The target is antibiotic biosynthesis monooxygenase from Pseudomonadota.

Target sequence: MIVVVGSALILDGRGEEALALSLDHVRRSRAEPGCMSHFVHHDAENPRRLVFVEEWQDLPALQMHFQVPESRKFAKALASLCDGRPSMQVYESETVDPFRQSDHTR

Starting minibinder sequence: GIEIDLGKDSVIIIVNDKSDGGDRADIRAEKSDFEYKSTEKWHFVLKEKYMVFIIYDEDDPDLADLIVLESDGGNVSQYFFTIPRSSVKQ

Predicted starting complex, target first:
């Protein structure tokens, strides 16, 4: 499973436009093959910062997402509303039992 | 700055972004690694480091968008440039 955490610092006065674009983007992205979840949030301590949290079945699904024309149009539009560049961190991940033993030798 | 050279058998993209420490990155790809569509774009994925799109502007025949996704250990930086279409040499 692939987890993505994205961040965008929005220019002052552009927050409503950026949020509208982002909501359209996350709703459209949820219909893509291999998208398990896609959400956008405000940072509670900095309302100008949008945070994207995404789960993709595998890396090919995420790579196909980058190639969707509407996703690229969104990324360009969002970047034009940002102070600096949008960024994201991509993780290869799996769920774990937080109570499991760290030693797997039985 | 950015220089783009679409050579006969290769593609070279040079990115010098002073906000990222001013380092130069040479991106080289085989011509078979990119997608051409008749009216709109060049697309290619370059090794585990870059994903690059060159998209011709629908409204201005003299402009293109250059989109570069650069990965460093899973931290992806996104770069968006409007460039003259003449910068895309073939």
């Amino acid at each position: 499973m692939i987890v993505v955490v994205g961040s965008a610092l929005i220019l002052d006065g552009r927050g409503e436009e950026a949020l509208a674009l982002s909501l359209d983007h996350v709703r459209r992205s949820r219909a893509e093959p291999g998208c398990m979840s896609h959400f956008v949030h405000h940072d509670a301590e900095n309302p100008r910062r949008l945070v994207f949290v995404e789960e993709w079945q595998d890396l090919p699904a995420l790579q196909m997402h980058f190639q969707v024309p509407e996703s690229r149009k969104f990324a360009k539009a969002l970047a034009s509303l940002c102070d600096g560049r949008p960024s994201m961190q991509v993780y290869e991940s799996e769920t774990v039992d937080p109570f499991r033993q760290s030693d797997h030798t039985r | 700055g950015i220089e783009i050279d679409l050579g006969k058998d290769s593609v070279i993209i040079i990115v010098n972004d002073k906000s990222d420490g001013g380092d130069r990155a040479d991106i080289r790809a085989e011509k078979s690694d990119f997608e051409y569509k008749s009216t709109e774009k060049w697309h290619f994925v370059l090794k585990e480091k870059y994903m690059v799109f060159i998209i011709y502007d629908e409204d201005d025949p003299d402009l293109a968008d250059l989109i570069v996704l650069e990965s460093d250990g899973g931290n992806v930086s996104q770069y968006f440039f409007t460039i003259p279409r003449s910068s895309v040499k073939q």

All structures and binding outcomes here are computed predictions, with no laboratory measurement behind them.

Step 1. Binder Phe53 lies against Gln67, on a target helix. What happens with the edit Phe53 to Val?

Result: The edit is predicted to be damaging, and the starting design remains the incumbent, the best so far. The variant has no reliably modelled binding position. Valine may simply be too short to reach the helix.

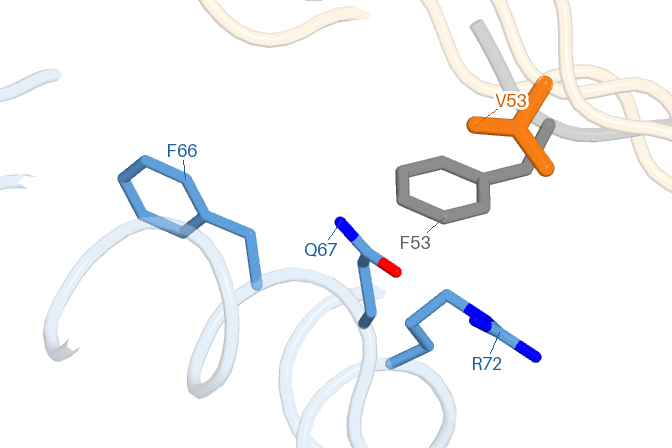
Phe53 to Val, with the old side chain gray, the new one orange, and target Phe66, Gln67 and Arg72 blue. In every panel, a dashed line is a polar contact in that particular model; only those that persist from model to model count as bonds in the text.

Step 2. Binder Val76 shares a backbone hydrogen bond with Met88, on a target strand, and also packs against it. How does Val76 to His fare?

Result: The predicted effect is negative, and the edit is dropped. No dependable complex emerges, but a polar ring plausibly suits methionine less than a branched hydrocarbon does.

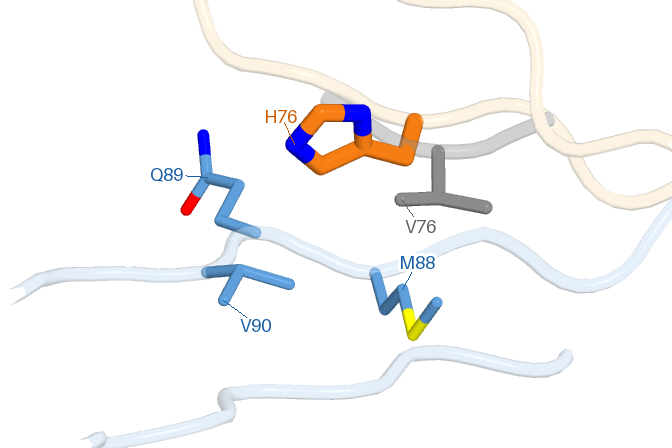
Val76 to His, beside target Met88, Gln89 and Val90.

Step 3. Binder Met51 touches target Gln63 and Phe66, while binder Phe53 meets target Gln67. What follows from Met51 to Leu with Phe53 to Ile?

Result: This pair is predicted to be damaging and is not kept. The binder's placement becomes uncertain. Both replacements are hydrophobic, so shape or reach probably matters, though neither edit can be singled out.

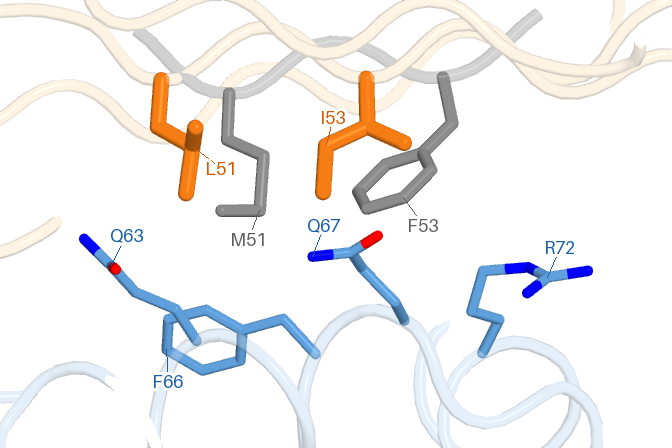
Met51 to Leu and Phe53 to Ile, with target Gln63, Phe66, Gln67 and Arg72.

Step 4. Binder Leu69 rests on target Phe66, and binder Asn75 only grazes target Met88 and Gln89. What do Leu69 to Ile and Asn75 to Tyr do together?

Result: Their predicted effect is negative, so the incumbent stays. There is no trustworthy pose to inspect. Isoleucine's branching near the backbone, tyrosine's bulk, or both could be responsible.

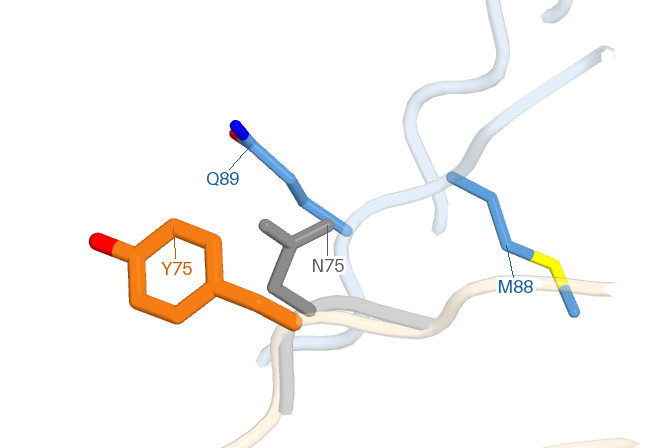
Asn75 to Tyr, near target Met88 and Gln89.

Step 5. Gly74, in a binder loop, hydrogen-bonds backbone to backbone with target Val90. What comes of Gly74 to Ser?

Result: Serine is predicted to be damaging, and glycine stays. The variant cannot be placed with confidence. Glycine allows backbone angles that other residues disfavor, which this loop may need to meet the target strand.

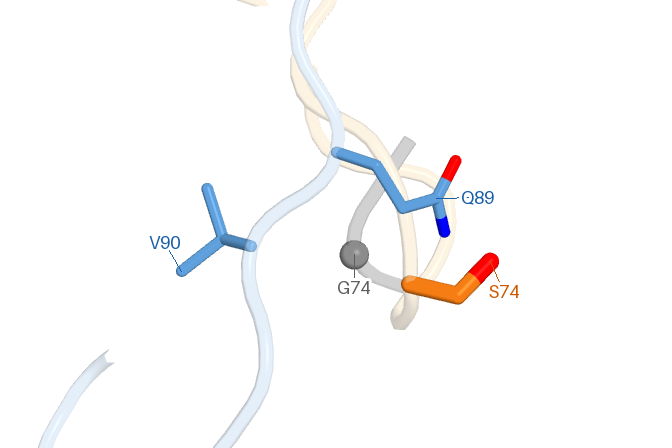
Gly74 to Ser, with the variant laid onto the earlier design's pose, near target Gln89 and Val90.

Step 6. Binder Ile55 packs against Arg72, on a target helix. How does Ile55 to Asp compare?

Result: The edit is predicted to be advantageous and gives a new incumbent. Asp55 forms a salt bridge with target Arg72, suggesting that answering the arginine's charge is worth more than packing against it. Elsewhere, binder Phe53 gains contact with target Phe66 and binder Asn75 hydrogen-bonds to target Gln89, while binder Asp20 loses its salt bridge to target Arg85.

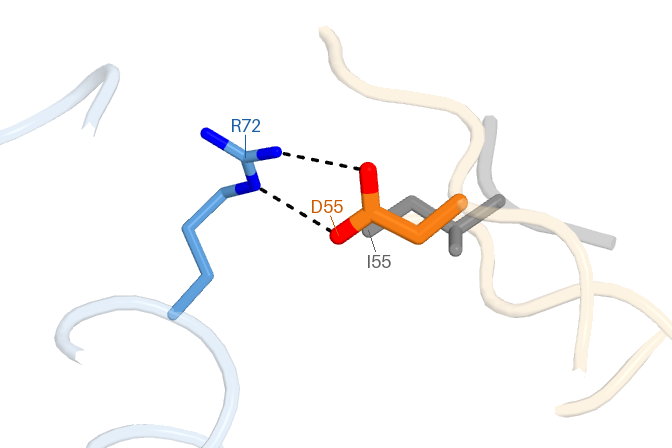
Ile55 to Asp, with target Arg72.

Step 7. Binder Phe53 now touches target Phe66, Gln67 and Arg72, and binder Met51 still meets target Gln63 and Phe66. What about Met51 to Val with Phe53 to Gln?

Result: The predicted effect is strongly negative, and both edits are discarded. No convincing bound arrangement appears. Shortening one side chain and making its neighbor polar probably strips hydrophobic cover from target Phe66.

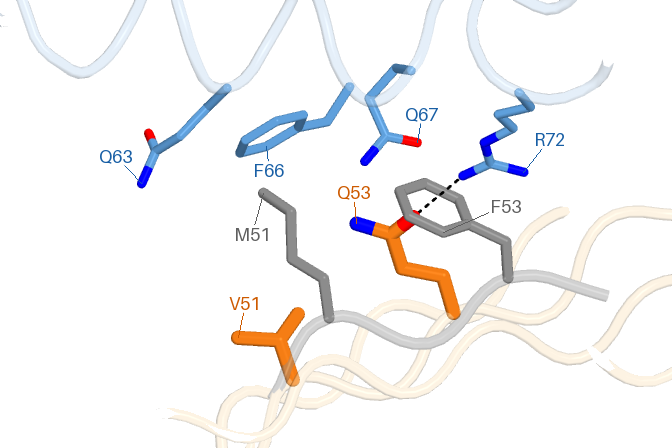
Met51 to Val and Phe53 to Gln, with target Gln63, Phe66, Gln67 and Arg72.

Step 8. Binder Asn75 hydrogen-bonds to target Gln89, and binder Phe53 lies across target Phe66, Gln67 and Arg72. How does the design respond to Phe53 to Glu plus Asn75 to Gln?

Result: The combination is predicted to be severely damaging and is set aside. Its pose is unresolved. Glutamate near target Arg72 may be a poor trade for aromatic packing, although lengthening binder residue 75 could also contribute.

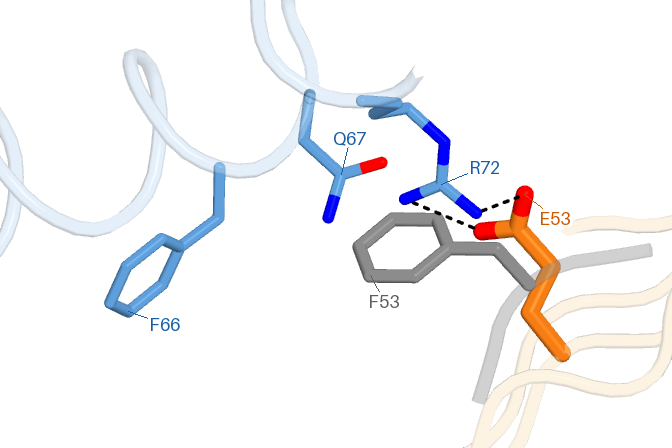
Phe53 to Glu, with target Phe66, Gln67 and Arg72.

Step 9. Binder Phe80 covers Ala75, Lys76 and Ala79 on a target helix. What does Phe80 to Gln bring?

Result: The predicted effect is negative, so phenylalanine remains. Gln80 keeps contact with target Lys76 but loses the alanines. Their small side chains likely leave a shallow nonpolar patch that a broad ring covers well.

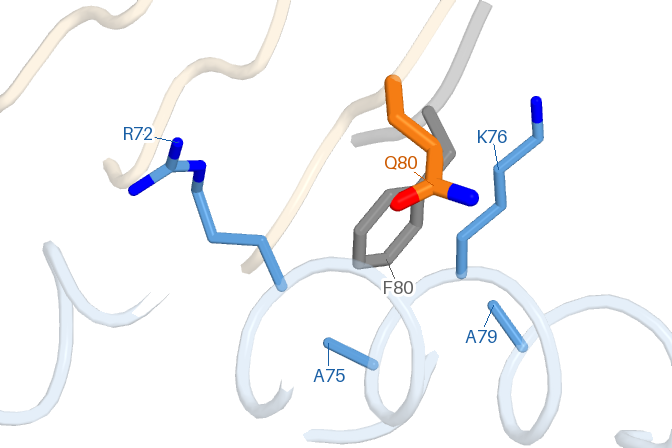
Phe80 to Gln, with target Arg72, Ala75, Lys76 and Ala79.

Step 10. Binder His43 leans on target Gln67. What is the effect of His43 to Ser?

Result: The edit is predicted to be tolerated, with no clear gain, and is not carried forward. Ser43 makes no lasting contact with the target, so the histidine's contact seems to contribute little.

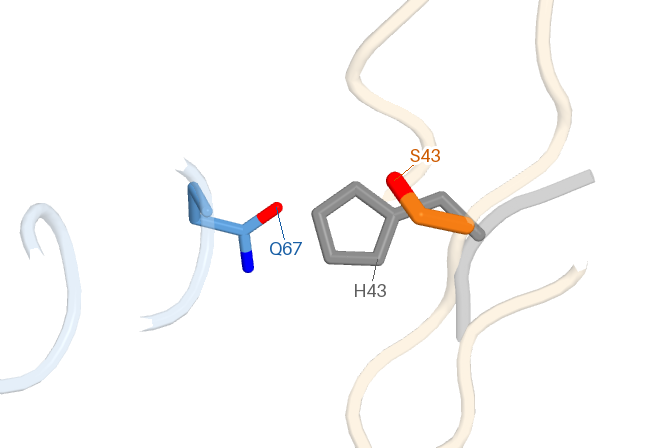
His43 to Ser, near target Gln67.

Step 11. Asp23, on a binder strand, has no consistent contact with the target. What happens with Asp23 to Phe?

Result: The predicted effect is strongly positive, and this variant becomes the incumbent. Phe23 also lacks a stable target contact, yet target Gln67 gains a hydrogen bond from binder Lys37 and packing from binder Phe44. Direct contacts do not explain the gain; the edit may act through how the binder's own strands settle.

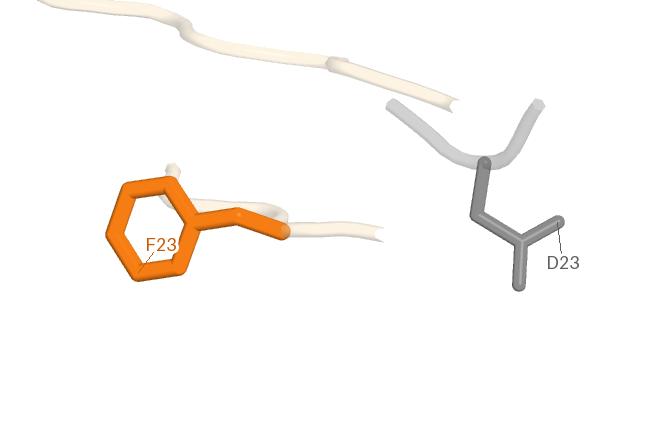
Asp23 to Phe, with the old binder laid onto the new pose and no target residue close enough to draw.

Step 12. Binder Leu69 sits against target Phe66. How does Leu69 to Met turn out?

Result: The predicted effect is neutral, and the incumbent keeps leucine. Met69 touches the same target ring, so one hydrophobic side chain apparently stands in for the other.

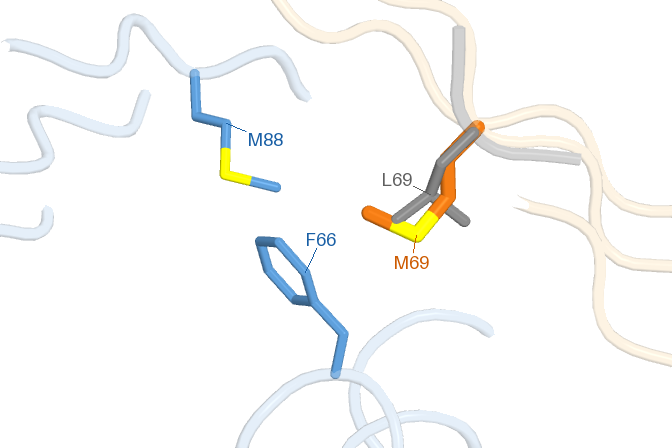
Leu69 to Met, with target Phe66 and Met88.

Step 13. Binder Phe44 contacts target Gln67, and binder Leu69 contacts target Phe66. What if Phe44 to Met accompanies Leu69 to Met?

Result: Together they are predicted to be advantageous, and both enter the incumbent. Each methionine keeps its predecessor's partner. Binder Trp42 now reaches target Gln67, while binder Met51 lets go of target Gln63. Since Leu69 to Met alone is neutral, the gain likely comes from Met44 or from the pairing, perhaps because a flexible chain gives Trp42 room.

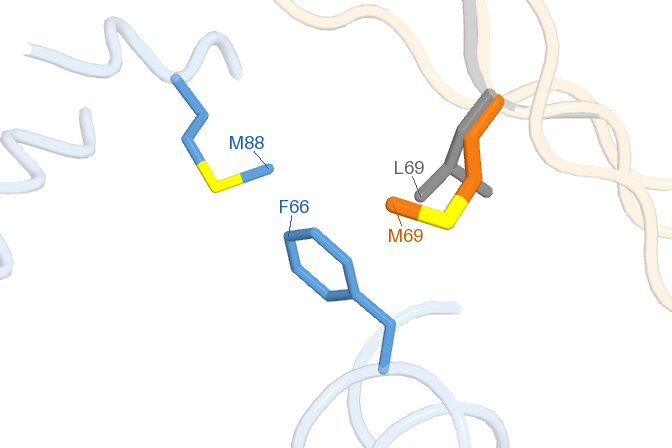
Leu69 to Met, one edit of the pair, with target Phe66 and Met88.

Step 14. Binder Asp65 packs against target Lys76 and forms a salt bridge with it, while binder Phe80 spans target Ala75, Lys76 and Ala79. Where do Asp65 to Pro and Phe80 to Leu lead?

Result: The pair is predicted to be damaging and is left behind. Pro65 only brushes target Lys76, and Leu80 touches that lysine but misses the alanines, although binder Asp55 gains packing against target Arg72. The lost charge pair, the smaller hydrophobic surface and proline's poor fit in strands could each play a part.

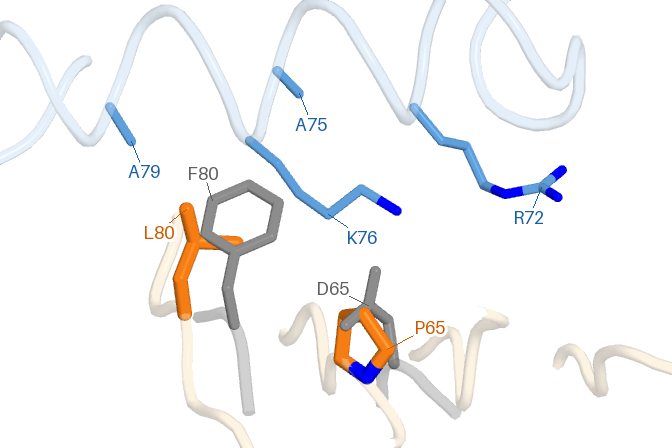
Asp65 to Pro and Phe80 to Leu, with target Arg72, Ala75, Lys76 and Ala79.

Step 15. Binder Val76 meets target Met88 through both packing and a backbone hydrogen bond. What does Val76 to Ile do?

Result: Isoleucine is predicted to be tolerated, leaving the incumbent unchanged. It preserves those interactions and also reaches target Val90, without evident benefit. Set beside the histidine variant, this suggests that the position prefers a branched, nonpolar side chain suited to a strand.

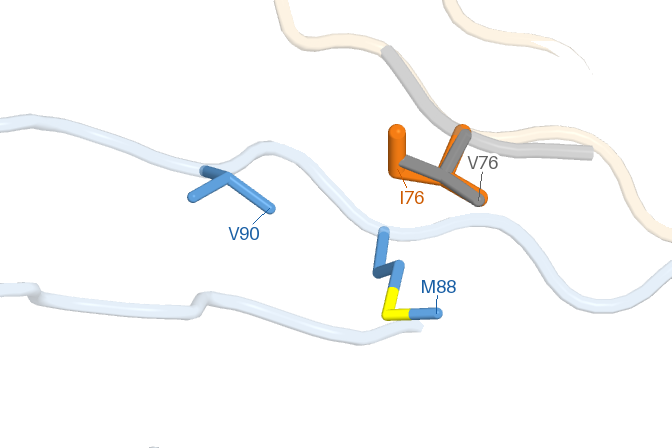
Val76 to Ile, with target Met88 and Val90.

Step 16. The ring of binder Phe53 contacts target Phe66, Gln67 and Arg72. How does Phe53 to Tyr fare?

Result: The predicted effect is negative, and the edit is not adopted. Tyr53 keeps the same partners, but binder Trp42 and Met44 lose target Gln67, and binder Glu58 loses its salt bridge to target Lys73. Accommodating the added hydroxyl may shift the surrounding interface.

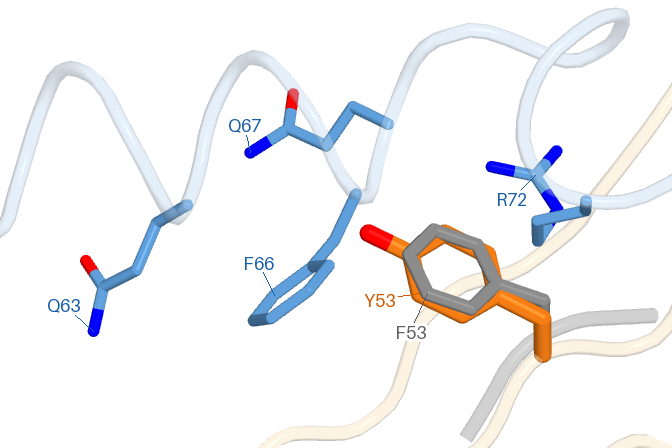
Phe53 to Tyr, with target Gln63, Phe66, Gln67 and Arg72.

The best design overall is the incumbent from step 13, carrying Asp23 to Phe, Phe44 to Met, Ile55 to Asp and Leu69 to Met. Against the start, their combined predicted effect is strongly positive, and the interface is modelled with confidence.

Final sequence: GIEIDLGKDSVIIIVNDKSDGGFRADIRAEKSDFEYKSTEKWHMVLKEKYMVFIDYDEDDPDLADLIVMESDGGNVSQYFFTIPRSSVKQ

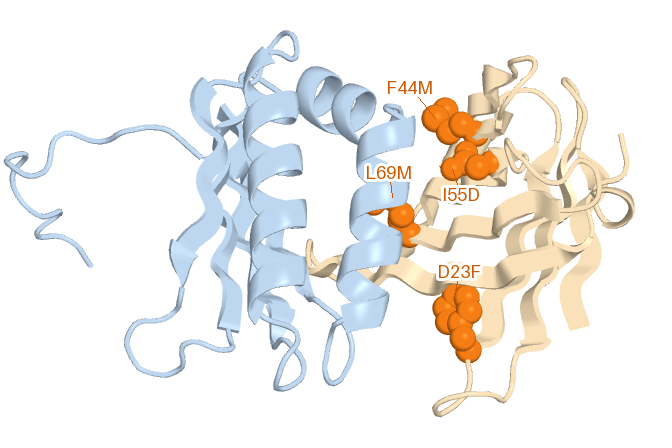
The whole final complex, with the target pale blue, the binder pale orange, and side chains that differ from the start as orange spheres.

Against the target's helices, the predictions favor hydrophobic packing flanked by acidic side chains. Binder Phe53 lies over target Phe66, Gln67 and Arg72, with binder Met51 and Met69 also covering target Phe66; leucine at 69 does about as well where compared directly. Binder Phe80 covers target Ala75, Lys76 and Ala79, and binder Lys37, Trp42 and Met44 gather around target Gln67. Binder Asp55, Glu58 and Asp65 pair with target Arg72, Lys73 and Lys76, respectively.

Along the target's strand, the predictions favor backbone pairing, with glycine at binder position 74 facing target Val90 and valine or isoleucine at 76 facing target Met88. Away from the contact surface, they favor phenylalanine over aspartate at binder position 23.

On the binder, the predictions argue against serine at 74, histidine at 76 and glutamine at 80, and against proline at 65 combined with leucine at 80. They also favor leaving Phe53 alone, since every variant that replaces it, even with tyrosine, is predicted to do worse.